Tuning a nanobody against a bacterial NifU family protein

The surface this nanobody covers is a patch of beta strands, edged by loop and helix, where small polar side chains mix with hydrophobic and acidic ones. It belongs to a bacterial SUF system FeS assembly protein of the NifU family. All structures and changes in binding described here come from computation, not measurement.

Target sequence: MDIYAQNIIDHYHAPHNCGRLSEPKLSSSQVNISCGDQIVVDMKIEDDKIKDLKFEADGCAISIAAMSLLSDYLLNKNKAEVLALKYQDILNILGVPVAERRYKCVLLGLLAVQNIILKAENNPERTWDDLL

Starting nanobody: QVKLEESGGGLVQAGRSLRLSCAASEHTDSASVMGWFRQAPGKERESVAVIVWGFGTTSYADSVKGRFTISRDNAKKTLYLQMNSLKPEDTAVYYCAAKDGIRGDFDSWGQGTQVTVSS

Here is the predicted structure of the unmutated complex.
């Protein structure tokens, strides 16, 4: 089993940064009925940087592993760096091929995270297609 | 566990509209997920639409997207399904369902309301 496939398995079974944050915090939610995926993300932003992040999710292995890997990547990133991430960036983080029809599984966490920032800035929230 | 009671079903001509309601008891929080499911005769129950109650985030089955709208009224603790442009294929028993938080299965179910769409 290659290192990327093992990484998916590890992050699916023991996702990093699971849980909820206490107030004050910023939050958003995403759902994808096609895969039965659901997520809530809590985040704390200080000095334009992601200082803390936790999430709870139910869904497929790709959705959970993608968010777990992303959650580690996002710590100490600034808002502009986070808003620049797209679908291909998450595929690169996963390191495995994902069927095209499962693109919402790949994007579940990223969309939730970006919409935390966009809501906090009083900007329009993004949809799935905005991240492709 | 939330108590759920559906209403608003009936017989309707294709192309017309119906609005389903689901009265929910207390204990809905911001992370609770609610939804509408349906089961046609001889078929498995399927998801129609879901909403994360406090956030308002929604998702729809492809077969109903653009025709159905899920919504909620937090003050009345009521979930709605607006069904427009109804088709005979939409004929089913429609169920309201809820779960506490994001994780786990839907564990609260209504009794169901029949929707029949005639051609």
């Amino acid at each position: 089993m290659d290192i990327y496939a093992q990484n998916i398995i590890d992050h699916y079974h023991a996702p990093h940064n699971c849980g909820r944050l206490s107030e004050p915090k910023l939050s958003s939610s995403q759902v994808n009925i096609s895969c039965g995926d659901q997520i809530v993300v809590d985040m704390k932003i200080e000095d334009d940087k992601i200082k803390d992040l936790k999430f709870e999710a139910d869904g497929c292995a790709i959705s959970i592993a993608a968010m777990s890997l992303l959650s580690d990547y996002l710590l100490n990133k600034n808002k502009a760096e986070v808003l620049a991430l797209k679908y291909q960036d998450i595929l690169n983080i996963l390191g495995v091929p994902v069927a095209e029809r499962r693109y919402k599984c790949v994007l579940l966490g990223l969309l939730a995270v970006q919409n935390i920032i966009l809501k906090a800035e009083n900007n329009p929230e993004r949809t799935w297609d905005d991240l492709l | 566990q939330v108590k759920l009671e559906e209403s608003g079903g009936g017989l309707v001509q294709a192309g017309r509209s119906l609005r389903l309601s689901c009265a929910a008891s207390e204990h809905t929080d911001s992370a609770s997920v609610m939804g509408w499911f349906r089961q046609a005769p001889g078929k498995e129950r399927e998801s129609v639409a879901v909403i994360v109650w406090g956030f308002g985030t929604t998702s729809y089955a492809d077969s109903v997207k653009g025709r159905f709208t899920i919504s909620r009224d937090n003050a009345k603790k009521t979930l709605y399904l607006q069904m427009n442009s109804l088709k005979p294929e939409d004929t089913a028993v429609y169920y309201c369902a809820a779960k506490d938080g994001i994780r786990g299965d839907f564990d609260s179910w209504g009794q169901g309301t029949q929707v029949t769409v005639s051609s």

In the starting model, the binder's CDR2 loop lies along target residues S27 to I33, while CDR3 covers Q38 to V40 and E56 to D58. Each mutant is made from and compared with the incumbent, the best design so far.

1. What do K99R and G104V do together in CDR3? Result: the calculation strongly disfavors the pair. In the incumbent, binder K99 hydrogen-bonds to target Q38 and forms a salt bridge with target D58, which also bonds to the backbone of binder G104. The mutant has no reliable pose. A broader charged group or the loss of glycine's flexibility could upset this arrangement, but the effects cannot be separated.

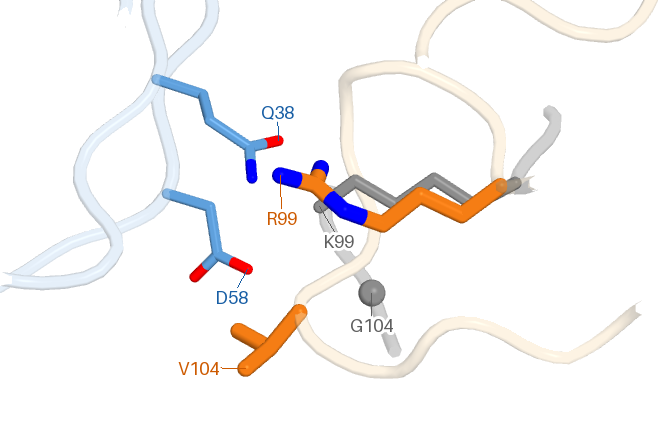
K99R and G104V overlaid on the earlier pose near target Q38 and D58, with old side chains gray, new ones orange and target residues blue. The close-ups each come from a single predicted structure, whose polar contacts are dashed; the text counts only contacts that most of the models share.

2. How does S59N fare in CDR2? Result: it ranks far lower. Binder S59 rests against target V31, N32 and I33 and hydrogen-bonds to the I33 backbone. With asparagine, the binder cannot be placed with confidence, perhaps because the larger amide does not fit so near the target's main chain.

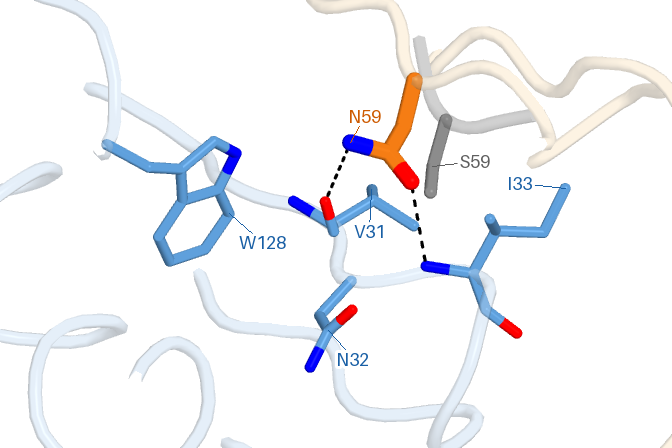
S59N beside target V31, N32 and I33.

3. What about S59R combined with R103D? Result: the pair is predicted to impair binding severely. A long, charged side chain replaces the serine next to target I33, and the charge reverses at binder position 103, which only grazes target E56, A57 and D58. No dependable pose emerges. Crowding at 59 and repulsion from the acidic patch are both plausible.

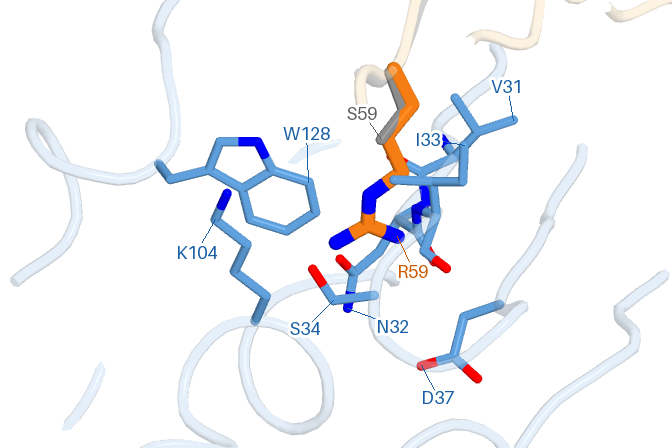
S59R superimposed on the earlier pose, with target V31, N32, I33 and D37.

4. Does V52T change the picture? Result: the modelled interface deteriorates sharply. Binder V52 packs against target S29, and the threonine mutant finds no convincing placement. The side chains are nearly the same shape, so the likely trouble is trading a methyl group for a hydroxyl, which is costly to bury without a partner.

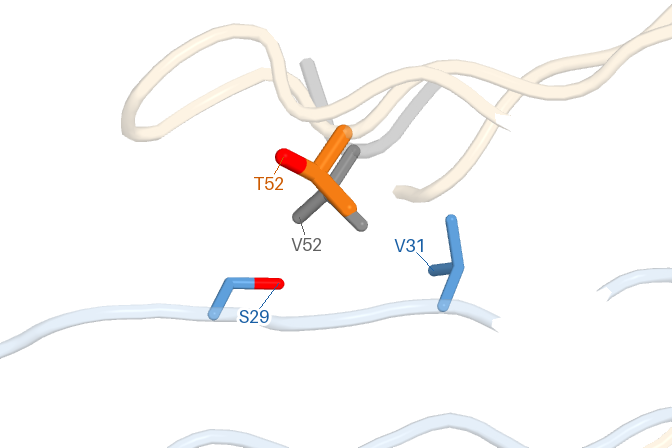
V52T on the earlier pose, next to target S29 and V31.

5. What happens with F55L and I102F? Result: this mutant ranks far below the incumbent. Binder F55 lies across target S27, S28, S29 and V40, while binder I102 meets target Q38, I39, V40, E56 and A57. One site loses a ring and the other gains one. The resulting pose is uncertain, and either substitution could be responsible.

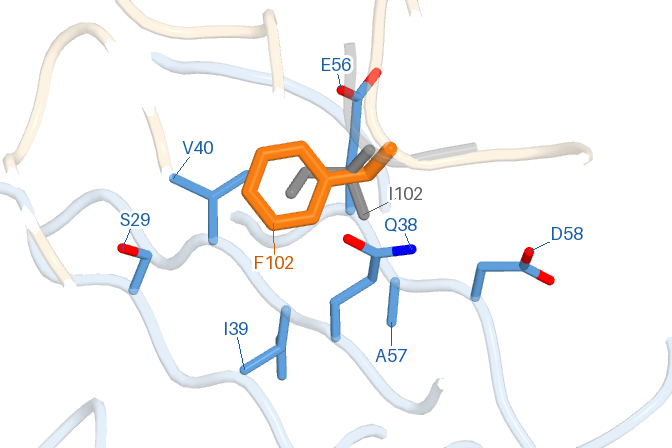
I102F among target Q38, I39, V40, E56 and A57.

6. How does I102H compare? Result: it ranks about the same, and the incumbent stays. Histidine gives up the isoleucine's packing and only brushes target D58. The pose shifts: binder V33 meets target G36, binder V52 moves from target S29 to V31, and binder S47 hydrogen-bonds to the target I33 backbone. Meanwhile, binder F55 leaves target S28, and binder T57 loses its bond to the target S29 backbone. The gains may offset the losses.

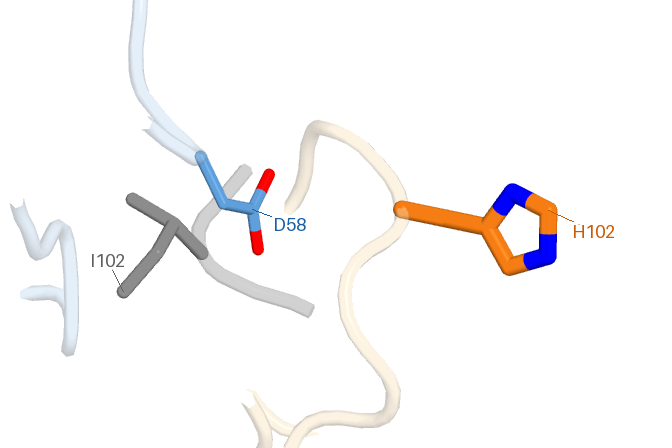
I102H near target D58, with the old binder overlaid on the new pose.

7. What if F55L is paired with T57L? Result: the combination is heavily disfavored by the calculation. Binder T57 touches target S29 and Q30 and hydrogen-bonds to the S29 backbone, which a leucine side chain cannot do. The ring at binder position 55 goes too. There is no trustworthy pose, and neither loss can be singled out.

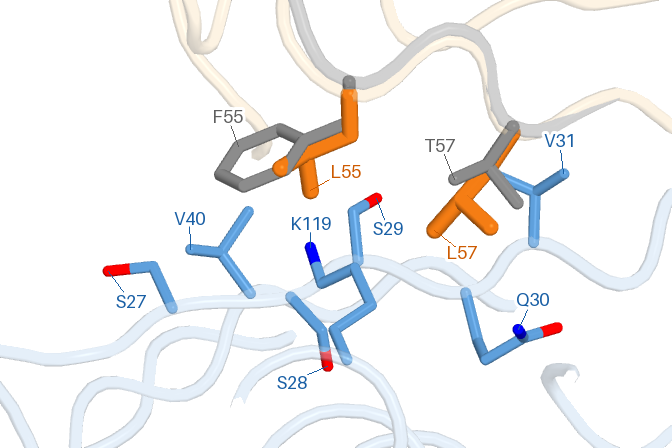
F55L and T57L on the earlier pose, along target S27 to V31 and V40.

8. What does F55S do alone? Result: it is predicted to impair binding greatly. Serine is too small to span the surface from target S27 to S29 and V40 that phenylalanine covers, and the binder's placement becomes unreliable. This suggests that the ring's broad contact helps anchor CDR2.

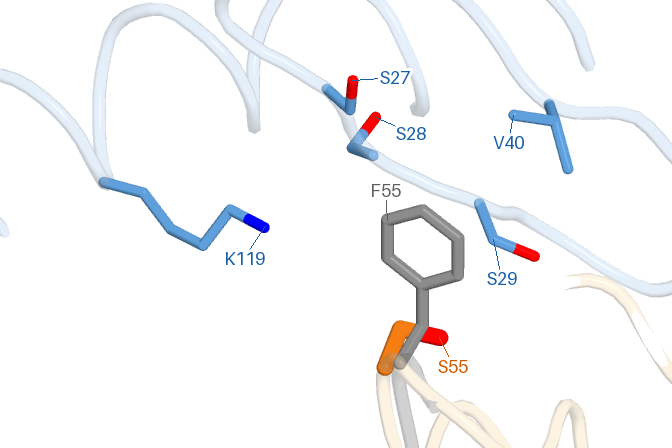
F55S set on the earlier pose, facing target S27, S28, S29 and V40.

9. How does A31I play out in CDR1? Result: it ranks lower. Binder A31 makes only glancing contact with target R20, and the mutant yields no clear pose. A bulky hydrophobic group may sit poorly beside arginine, but so faint a contact explains little.

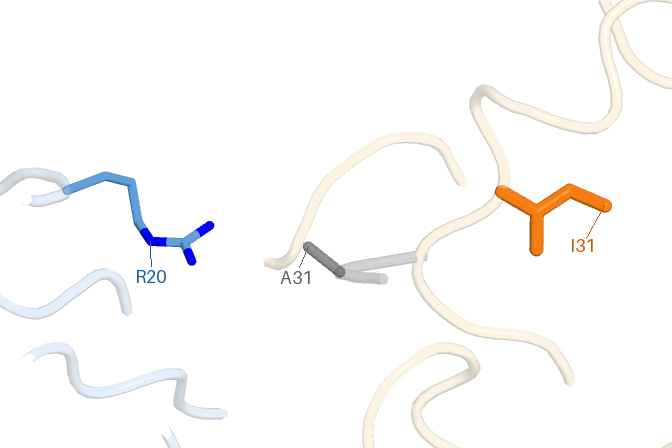
A31I overlaid on the earlier pose beside target R20.

10. What comes of V52I? Result: the modelled interface improves, and this mutant becomes the incumbent. Isoleucine packs against target S29 as valine does. Binder T57 now hydrogen-bonds to the side chain of S29 instead of its backbone, and binder I102 loses contact with target I39. These changes do not clearly explain the gain, although comparison with V52T suggests a preference for a nonpolar side chain.

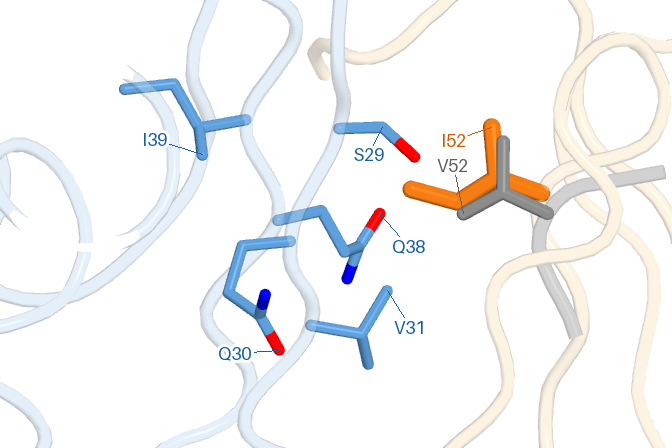
V52I with target S29, Q30, V31, Q38 and I39.

11. Where does I102V land? Result: predicted binding is essentially unchanged, so the substitution is not kept. Valine retains packing with target Q38, E56 and A57 but no longer reaches V40. Binder R103 gains a salt bridge with target E56, which may compensate.

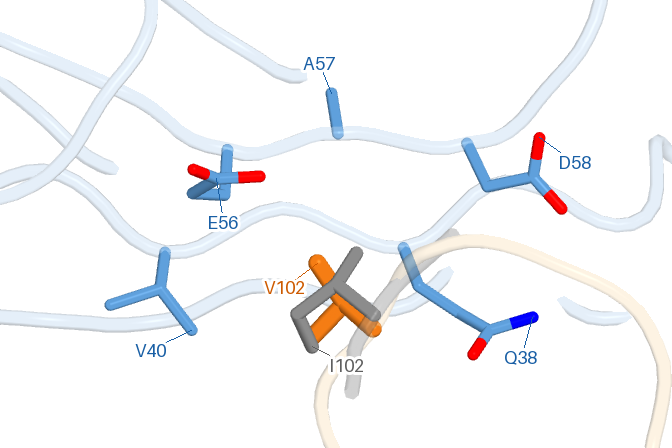
I102V near target Q38, V40, E56 and A57.

12. What is the effect of F55Y? Result: the calculation favors it, and it joins V52I in the incumbent. Tyrosine keeps the ring's contacts with target S27, S28, S29 and V40 and adds hydrogen bonds to target R20 and S27. Its hydroxyl probably helps by reaching polar partners without sacrificing packing.

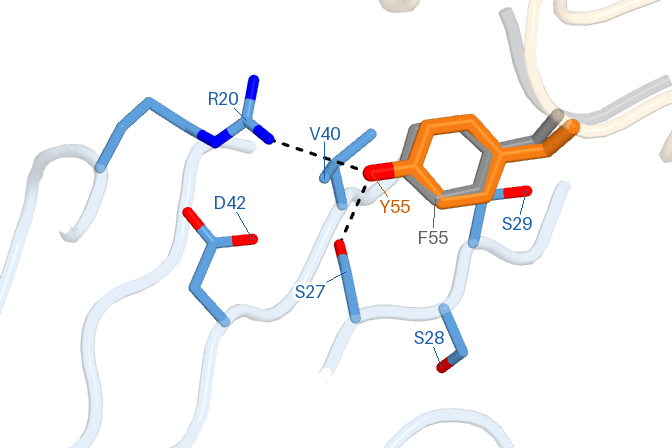
F55Y with target R20, S27, S28, S29 and V40.

13. And Y55S? Result: the mutant ranks far lower. Binder Y55 both covers the strand surface and bonds to target R20 and S27, whereas the serine version has no credible pose. As with F55S, a hydroxyl alone seems insufficient without the ring's area and reach.

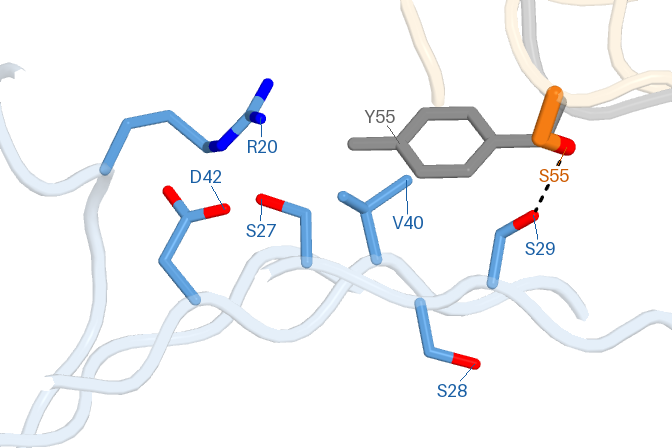
Y55S amid target R20, S27, S28, S29 and V40.

14. What follows from S59G together with D100N? Result: the pair is predicted to improve binding, and both substitutions enter the incumbent. Glycine loses the serine's hydrogen bond and only skims target V31 and I33. Elsewhere, binder I52 gains packing against target V31, and the binder G104 backbone picks up a bond to target D58 also seen in the starting model. Binder position 100 has no consistent target contact before or after. Glycine may let the binder settle, or removing a negative charge may help near an acidic surface, but neither substitution is tested alone.

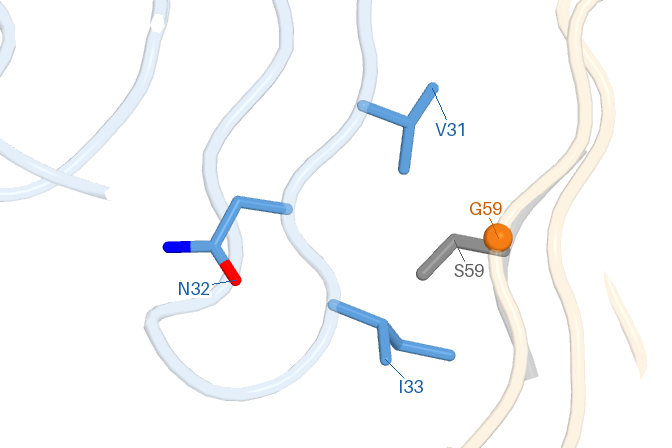
S59G next to target V31, N32 and I33.

15. How does G59Y turn out? Result: the modelled interface deteriorates badly, and the incumbent stands. A large ring replaces a glycine that lightly touches target V31 and I33, leaving the pose unresolved. Together with the asparagine and arginine mutants, this suggests there is little room here.

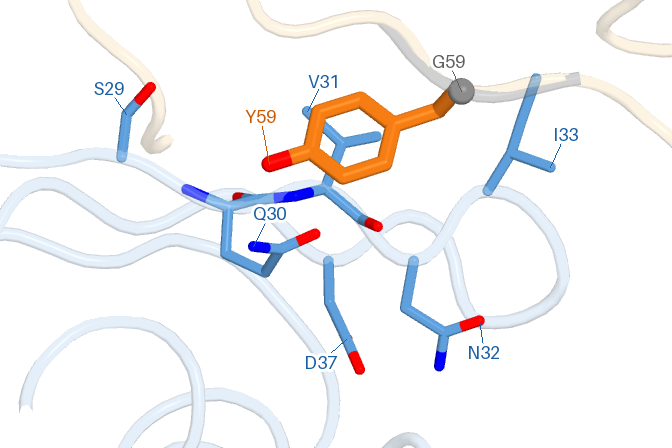
G59Y placed on the earlier pose, near target V31, N32 and I33.

The best design overall carries V52I, F55Y, S59G and D100N. It ranks far higher than the starting nanobody, though confidence in its predicted interface is only moderate.

Final nanobody: QVKLEESGGGLVQAGRSLRLSCAASEHTDSASVMGWFRQAPGKERESVAVIIWGYGTTGYADSVKGRFTISRDNAKKTLYLQMNSLKPEDTAVYYCAAKNGIRGDFDSWGQGTQVTVSS

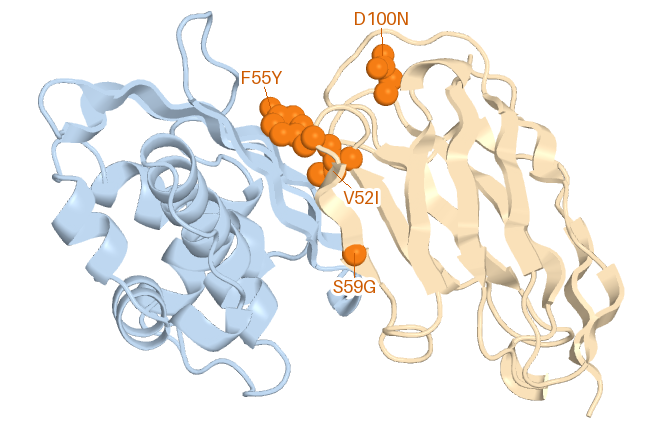
The final complex, with the target pale blue, the binder pale orange and side chains that differ from the start as orange spheres.

What does this target want from a binder? In CDR2, the predictions favor an aromatic ring at position 55, preferably tyrosine, covering target S27 to S29 and V40 while bonding to R20 and S27. They favor a nonpolar residue at 52, where isoleucine ends up against target V31. The best model also keeps binder T57 bonded to target S29, with binder S47 and V50 against target I33.

In CDR3, that model retains K99, which engages target Q38 and D58, and G104, whose backbone bonds to D58. Neither these nor binder T57 are varied alone. Binder I102 packs across target Q38, V40, E56 and A57, although valine or histidine there ranks similarly.

The predictions also favor keeping binder position 59 small, with glycine doing best when accompanied by N100. They argue against anything larger than serine at 59, losing the ring at 55, threonine at 52, isoleucine at 31, and the K99R and G104V pair.